The binder covers a patch of β-sheet near the C-terminal end of the target sequence, where an edge strand offers its backbone for pairing and nonpolar side chains lie alongside. The target is a WD40 repeat domain-containing protein from unclassified Leptolyngbyaceae, and the sequence shown may be just one domain of it.

Target sequence: MGEPGGHKDVVSAVTFSSDGQQLASASWDKSVKLWNAATGQLLQTFQGHGDRVTTVTFIDEQAIASASLDNTVKIWNAQTGQSLQNIAAHSDWVLSVTAQPSAQTLVSSSSDATIKVWR

Starting design, a 69-residue minibinder: MVEIRVDREENKIIITAEGDLDEESLDEILERADRYAREYLKDPERAVLEIILKGGDYNFDLAFLARRQ

This is the structural model for those sequences.
Amino acid sequence: MGEPGGHKDVVSAVTFSSDGQQLASASWDKSVKLWNAATGQLLQTFQGHGDRVTTVTFIDEQAIASASLDNTVKIWNAQTGQSLQNIAAHSDWVLSVTAQPSAQTLVSSSSDATIKVWR
Amino acid sequence: MVEIRVDREENKIIITAEGDLDEESLDEILERADRYAREYLKDPERAVLEIILKGGDYNFDLAFLARRQ
């Protein structure tokens, strides 16, 4: 059981916010978690994916995106934990998602053999 | 080999790449896709790009692609 609020299965991805203040983690336990990078304090848990979460990225300090084997990309409010958007992105596992905040762009890749650019 | 198709109903540009994609060819493809979007789509600024990888791979970071938008 380790640390309170920790993931219950494999951690598939970890990434820092652009300012280095926050850390986001994705897990096979179907959740995403947000942490204070300096202290390790758990700040938020994002639940709602129907299968393993494969990647997570910051859109900016206010929002994060996650990709899942449930074929979706989800957007979350980092401050409130609220789900902002559910994107039925692919017809198979979403393997990766990344963002470019200055272009307001998400890019996802999938086992369905496609890469999609969302604007 | 790259083919570009337009899906007006979905406001989408579909790019089919046969063989490997690299950063240089990606820039050219994105410029062509943007031109097709402006010419044929009602809302080119919200157009979804779908890249189909037929038998090939890609050798660029998805962040590289995101930065090109």

At the start, binder residues L49, I51 and L53 in strand 3 form backbone hydrogen bonds with target residues V117, I115 and A113, respectively. The binder's helix 2 rests against the target's Q100, V107, I115 and V117. All structures and effects on binding here are computed rather than measured, so any of them may be mistaken. Each variant is made from the current lead, which is initially the starting design.

## Variant 1: L49->E

Binder L49 pairs with the backbone of target V117 and lies against that residue. What does L49->E do?

Result: Predicted binding is reduced, and L49 stays. The variant cannot be placed reliably on the target, so its contacts are unknown. A charged group probably makes a poor neighbor for valine.

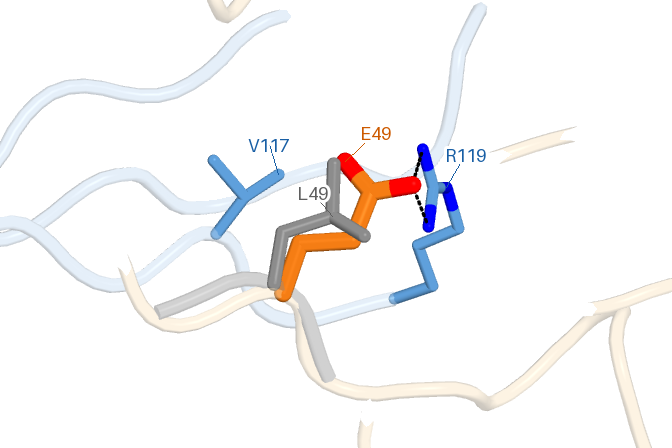
L49->E near target V117 and R119, with the old side chain gray, the new one orange and target residues blue. Here and below, any dashes link polar atoms that lie close in one sampled model; the text goes by what most predictions agree on, which may be fewer bonds.

## Variant 2: L62->Y

In the binder's helix 2, L62 touches target V107 and I115. How does L62->Y fare?

Result: The mutation brings a large predicted loss and is dropped. No dependable binding arrangement emerges. Tyrosine's long, hydroxyl-tipped ring may not fit between the helix and the target sheet.

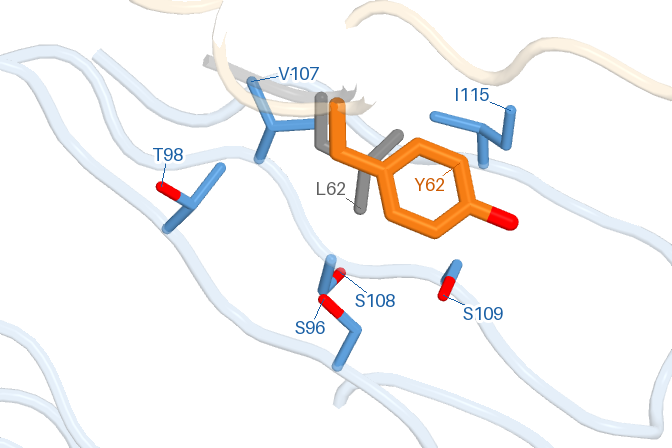
L62->Y with target S96, T98, V107, S108, S109 and I115.

## Variant 3: L49->Q

L49->Q replaces the binder leucine on target V117 with a neutral, polar residue. What follows?

Result: This variant is predicted to bind more weakly, leaving the current lead in place. Its position on the target is uncertain. Since glutamine loses too, the cost probably includes lost nonpolar packing, beyond any effect of charge.

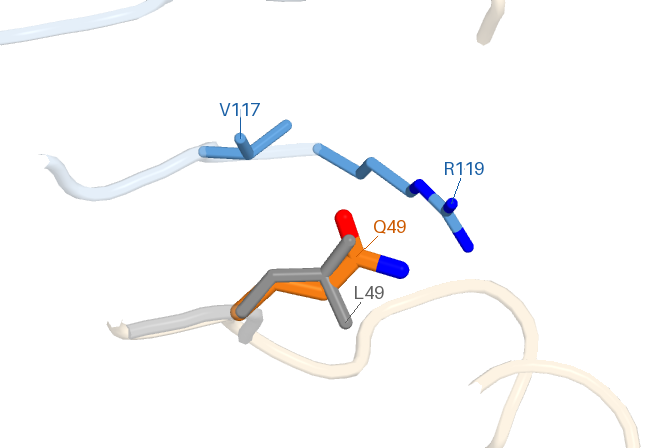
L49->Q beside target V117 and R119.

## Variant 4: I51->L

Binder I51 hydrogen-bonds to target I115 through the backbone and also rests on it. What is the effect of I51->L?

Result: Leucine is inferior by the score and is not kept. There is no trustworthy model of its contacts. The two residues are isomers, which suggests that side-chain shape matters here.

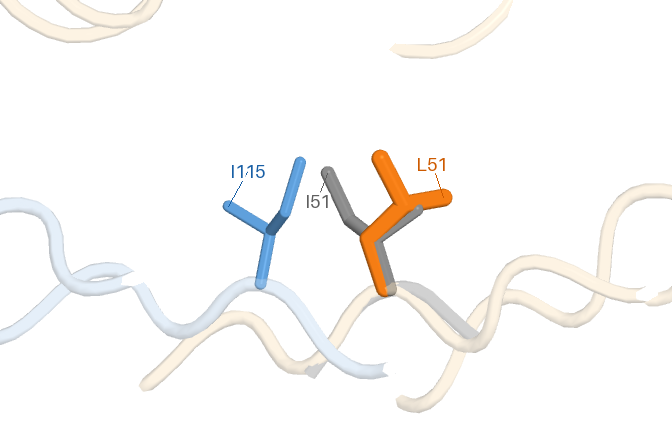
I51->L next to target I115.

## Variant 5: L53->Y

Further along strand 3, binder L53 pairs with target A113 and leans on I115. How does L53->Y compare?

Result: It is a predicted loss, so L53 remains. The binder finds no well-defined placement. A rigid aromatic ring may be too bulky for this end of the paired strands.

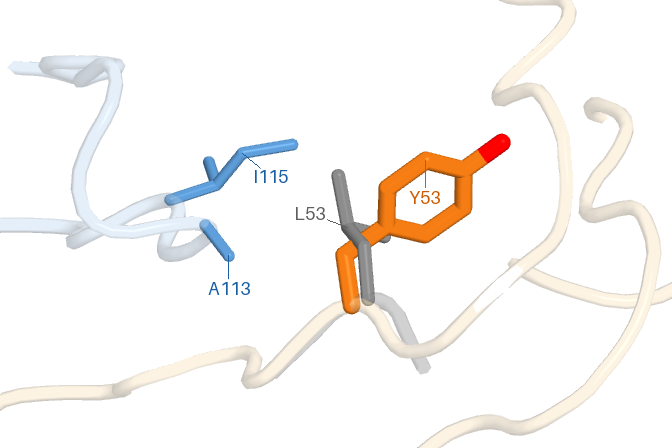
L53->Y with target A113 and I115.

## Variant 6: L62->Q

L62->Q puts an amide where the binder's leucine meets target V107 and I115. What happens to predicted binding?

Result: It is greatly reduced, and the mutation is discarded. The modelled complex is too uncertain to read. Glutamine is close to leucine in size, so polarity is the likely problem against these nonpolar residues.

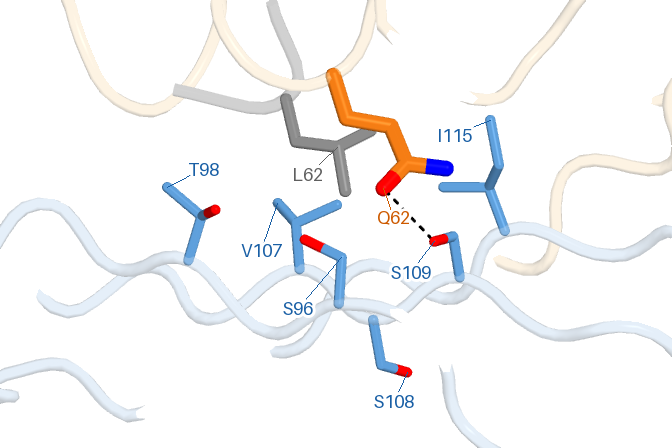
L62->Q and the target surface around V107 and I115.

## Variant 7: L53->A

Binder L53 has a backbone bond to target A113 and a packing contact with I115. What comes of shortening it with L53->A?

Result: The variant is predicted to bind more weakly and is set aside. It gives no reliable bound structure. Alanine retains the backbone groups needed for pairing, so the missing side-chain bulk probably matters.

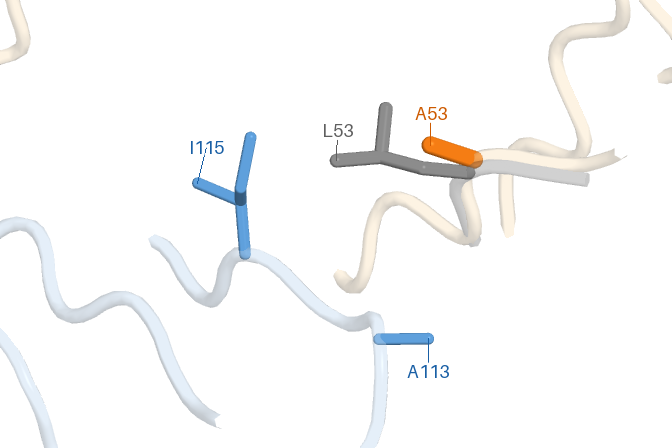
L53->A beside target A113 and I115.

## Variant 8: I52->L

Binder I52, in strand 3, only grazes target A113 and T114. Does I52->L make a difference?

Result: Predicted binding is essentially unchanged, and the current lead keeps I52. L52 settles against target A113 and binder E50 gains a salt bridge to target K116, while binder R67 leaves target Q100. These shifts may be minor or may offset one another.

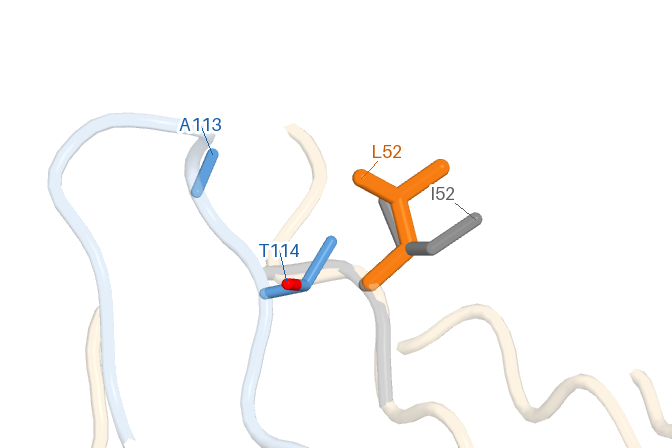
I52->L near target A113 and T114.

## Variant 9: I51->F

Binder I51 sits midway along the strand pairing, against target I115. What does the aromatic mutation I51->F do?

Result: It gives a large predicted gain and becomes the current lead. F51 keeps both the backbone bond and the packing with I115. Binder L62 now also reaches target S96, S108 and S109, while binder R67 loses target Q100. The ring may fill space that neither isoleucine nor leucine does, seating helix 2 better on the sheet.

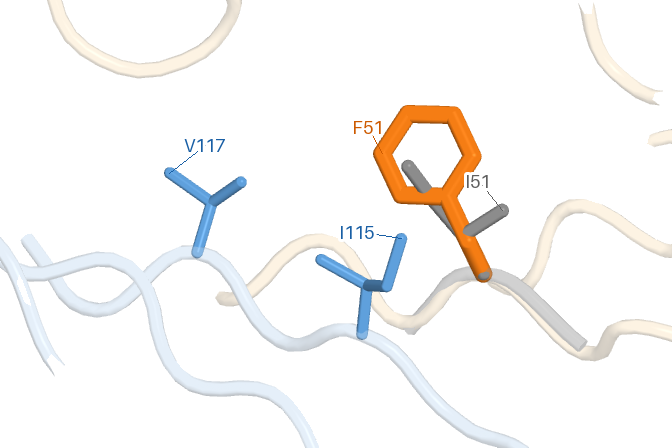
I51->F with target I115 and V117.

## Variant 10: V48->M

In strand 3, binder V48 contacts target W118. How does V48->M perform on top of F51?

Result: This variant is predicted to bind more tightly and takes over as the current lead. M48 touches target K116 as well as W118, binder L62 adds target T98, and binder K12 is no longer near the like charge of K116. Methionine's longer, flexible chain probably covers more surface, and eased repulsion may contribute.

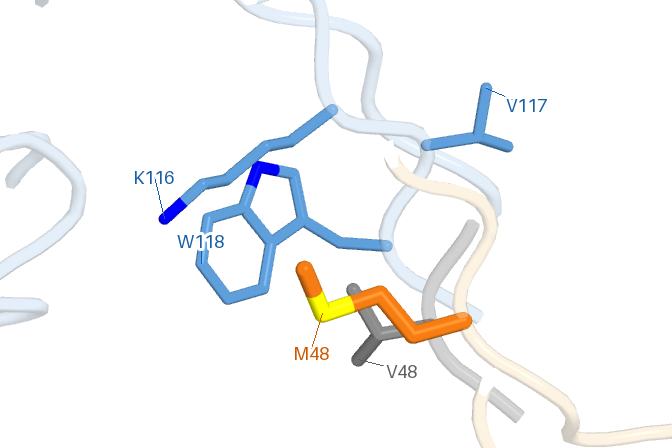
V48->M alongside target K116, V117 and W118.

## Variant 11: Y58->P

Binder Y58 reaches target I115 from the loop before helix 2. What is the outcome of Y58->P?

Result: The variant is far inferior by the score, so Y58 stays. P58 makes no consistent contact with the target, and binder L62 loses target T98 and S108. Proline's constrained backbone may distort the loop and shift the helix.

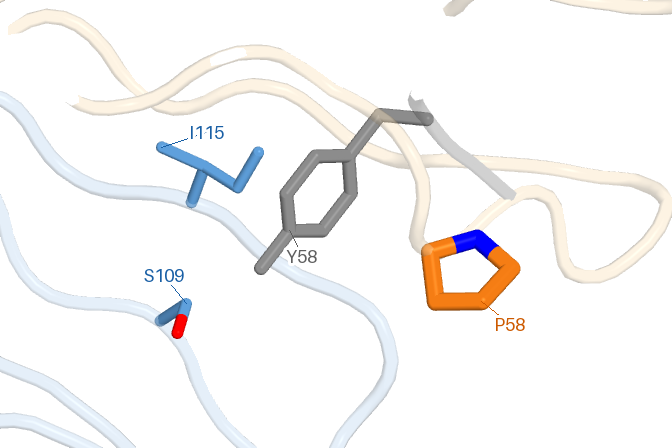
Y58->P near target S109 and I115.

## Variant 12: L53->K

In the current lead, binder L53 bonds to the backbone of target A113 and nestles against A113 and I115. How does L53->K fare?

Result: A large predicted loss rules it out. K53 preserves the backbone bond but gives up the packing. Together with the alanine and tyrosine variants, this suggests that the site needs a medium-sized nonpolar side chain.

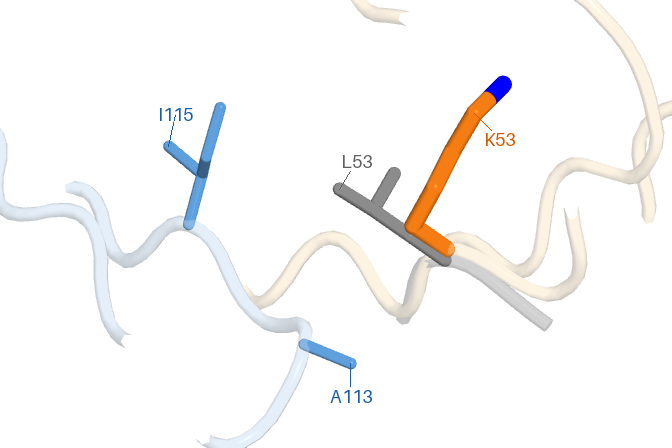
L53->K with target A113 and I115.

## Variant 13: Y58->V

Y58->V exchanges the binder's loop tyrosine, which touches target I115, for a small branched residue. What happens?

Result: Predicted binding is about the same, and the current lead stands. V58 has no lasting target contact, so the tyrosine's contact appears dispensable. That points to backbone geometry as the likelier cause of the loss with proline.

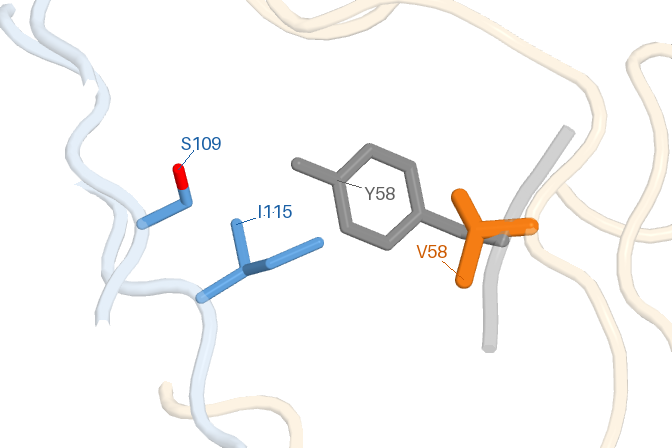
Y58->V near target S109 and I115.

## Variant 14: R46->Q

Binder R46 lies in a loop and just brushes target R119. What does removing its positive charge with R46->Q do?

Result: The two designs are about level by the score, and R46 is retained. Q46 is similarly marginal to the interface, and binder L49 loses its contact with target R119. Position 46 is probably too peripheral for its charge to count for much.

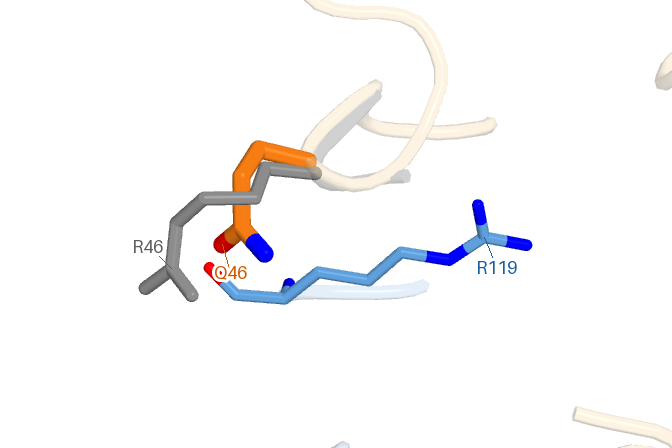
R46->Q beside target R119.

## Variant 15: L49->E

With F51 and M48 in place, binder L49 touches target R119 as well as V117. How does L49->E behave in this setting?

Result: The variant is predicted to bind much more weakly and is rejected. E49 holds its backbone bond and packing with V117 and forms a salt bridge to R119, and binder F60 meets target I115. However, binder L62 loses target S96, T98 and S108. The new charge pair apparently cannot make up for a less nonpolar side chain and a less well-seated helix.

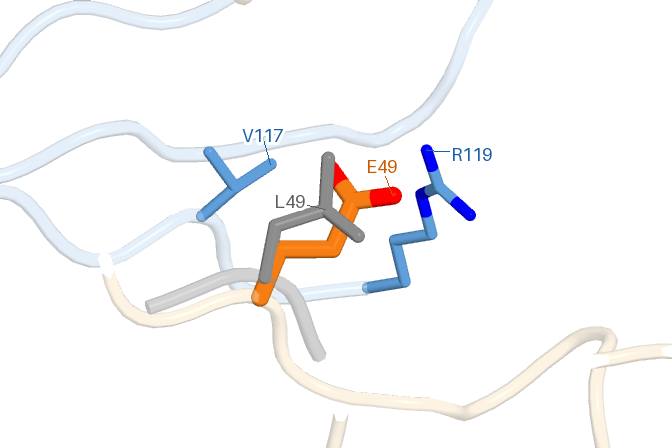
L49->E with target V117 and R119.

## Variant 16: L49->F

L49->F offers a larger nonpolar residue where the binder's leucine meets target V117 and R119. What is the effect?

Result: Predicted binding is reduced, so leucine stays. F49 maintains the local contacts, but binder L62 again parts from target S96, T98 and S108. The ring may crowd the helix, implying that size matters here along with polarity.

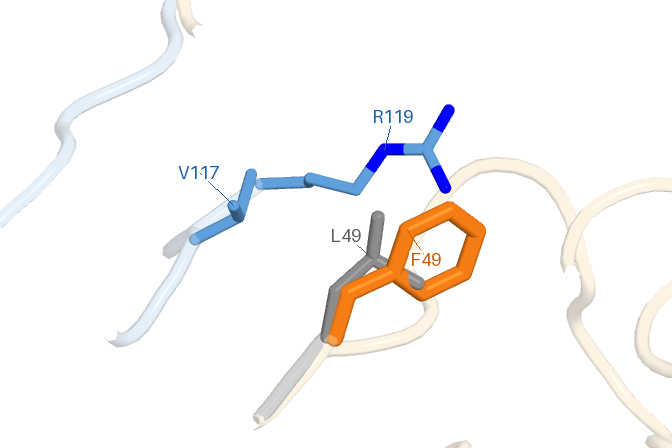
L49->F next to target V117 and R119.

## Variant 17: L62->E

Binder L62 now sits among target S96, T98, V107, S108, S109 and I115. What follows from L62->E?

Result: There is a large predicted loss, and the current lead is unaffected. No credible placement is found for the variant. Burying a carboxylate against valine and isoleucine is probably too costly, even with hydroxyl groups nearby.

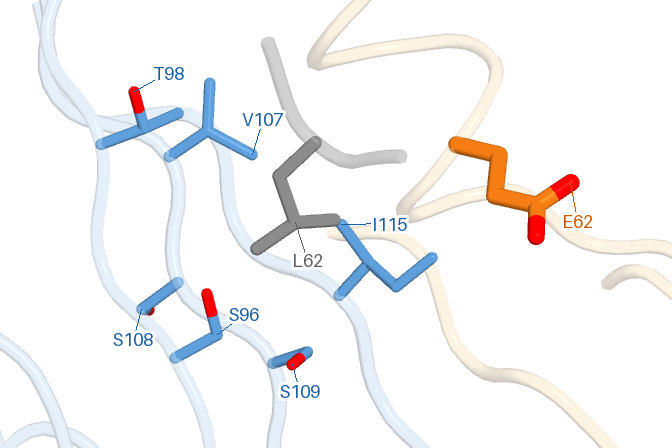
L62->E, laid onto the earlier design's pose, with target S96, T98, V107, S108, S109 and I115.

## Variant 18: Q69->F

The binder's C-terminal Q69 lies against target T105 and V117 and hydrogen-bonds to R119. How does Q69->F compare?

Result: Predicted binding is improved, making this the current lead. F69 trades the hydrogen bond for packing against R119 and still covers T105 and V117, while binder L49 loses its R119 contact. A broad ring probably suits the valine and the arginine's hydrocarbon stem better than an amide does.

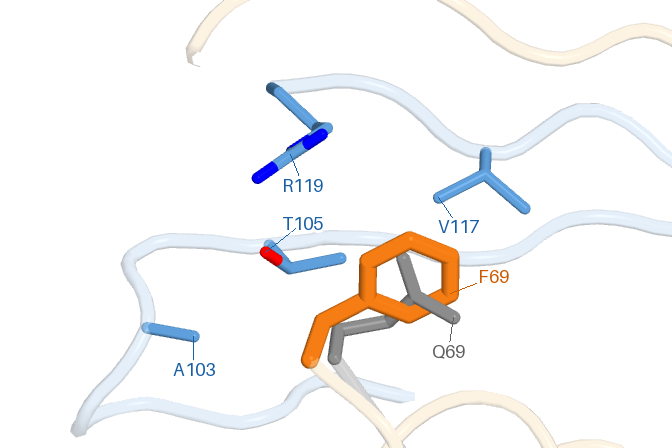
Q69->F with target A103, T105, V117 and R119.

## The final design and what the target wants

The best design overall carries V48->M, I51->F and Q69->F. It is far superior to the start by the score, and its interface is predicted with confidence.

Final sequence: MVEIRVDREENKIIITAEGDLDEESLDEILERADRYAREYLKDPERAMLEFILKGGDYNFDLAFLARRF

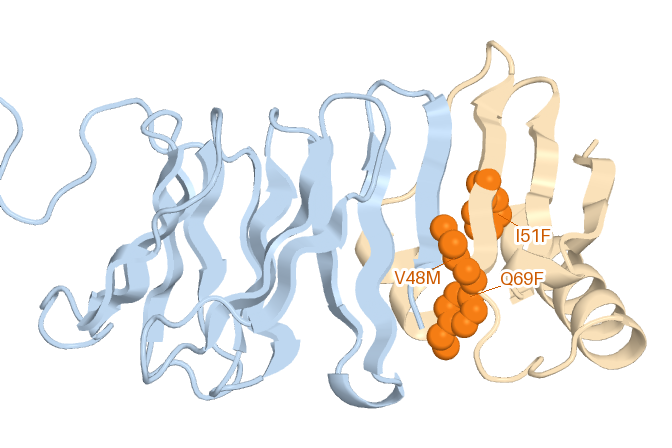
The whole final complex, with the target pale blue, the binder pale orange and the side chains that differ from the start as orange spheres.

The predictions favor a binder strand that pairs with target A113, I115 and V117 and backs those hydrogen bonds with well-fitted nonpolar side chains. Among the residues tried, that means leucine at binder positions 49 and 53 and phenylalanine at 51. They also favor leucine at 62, holding helix 2 against target V107 and I115. At the margins, methionine at binder position 48 spans target K116 and W118, and phenylalanine at 69 covers target T105, V117 and R119.

The predictions argue against charged, polar or aromatic replacements at binder positions 49, 53 and 62, even when a salt bridge forms. They also disfavor alanine at 53, leucine at 51 and proline at 58. Leucine at 52, glutamine at 46 and valine at 58 are tolerated but offer no predicted gain.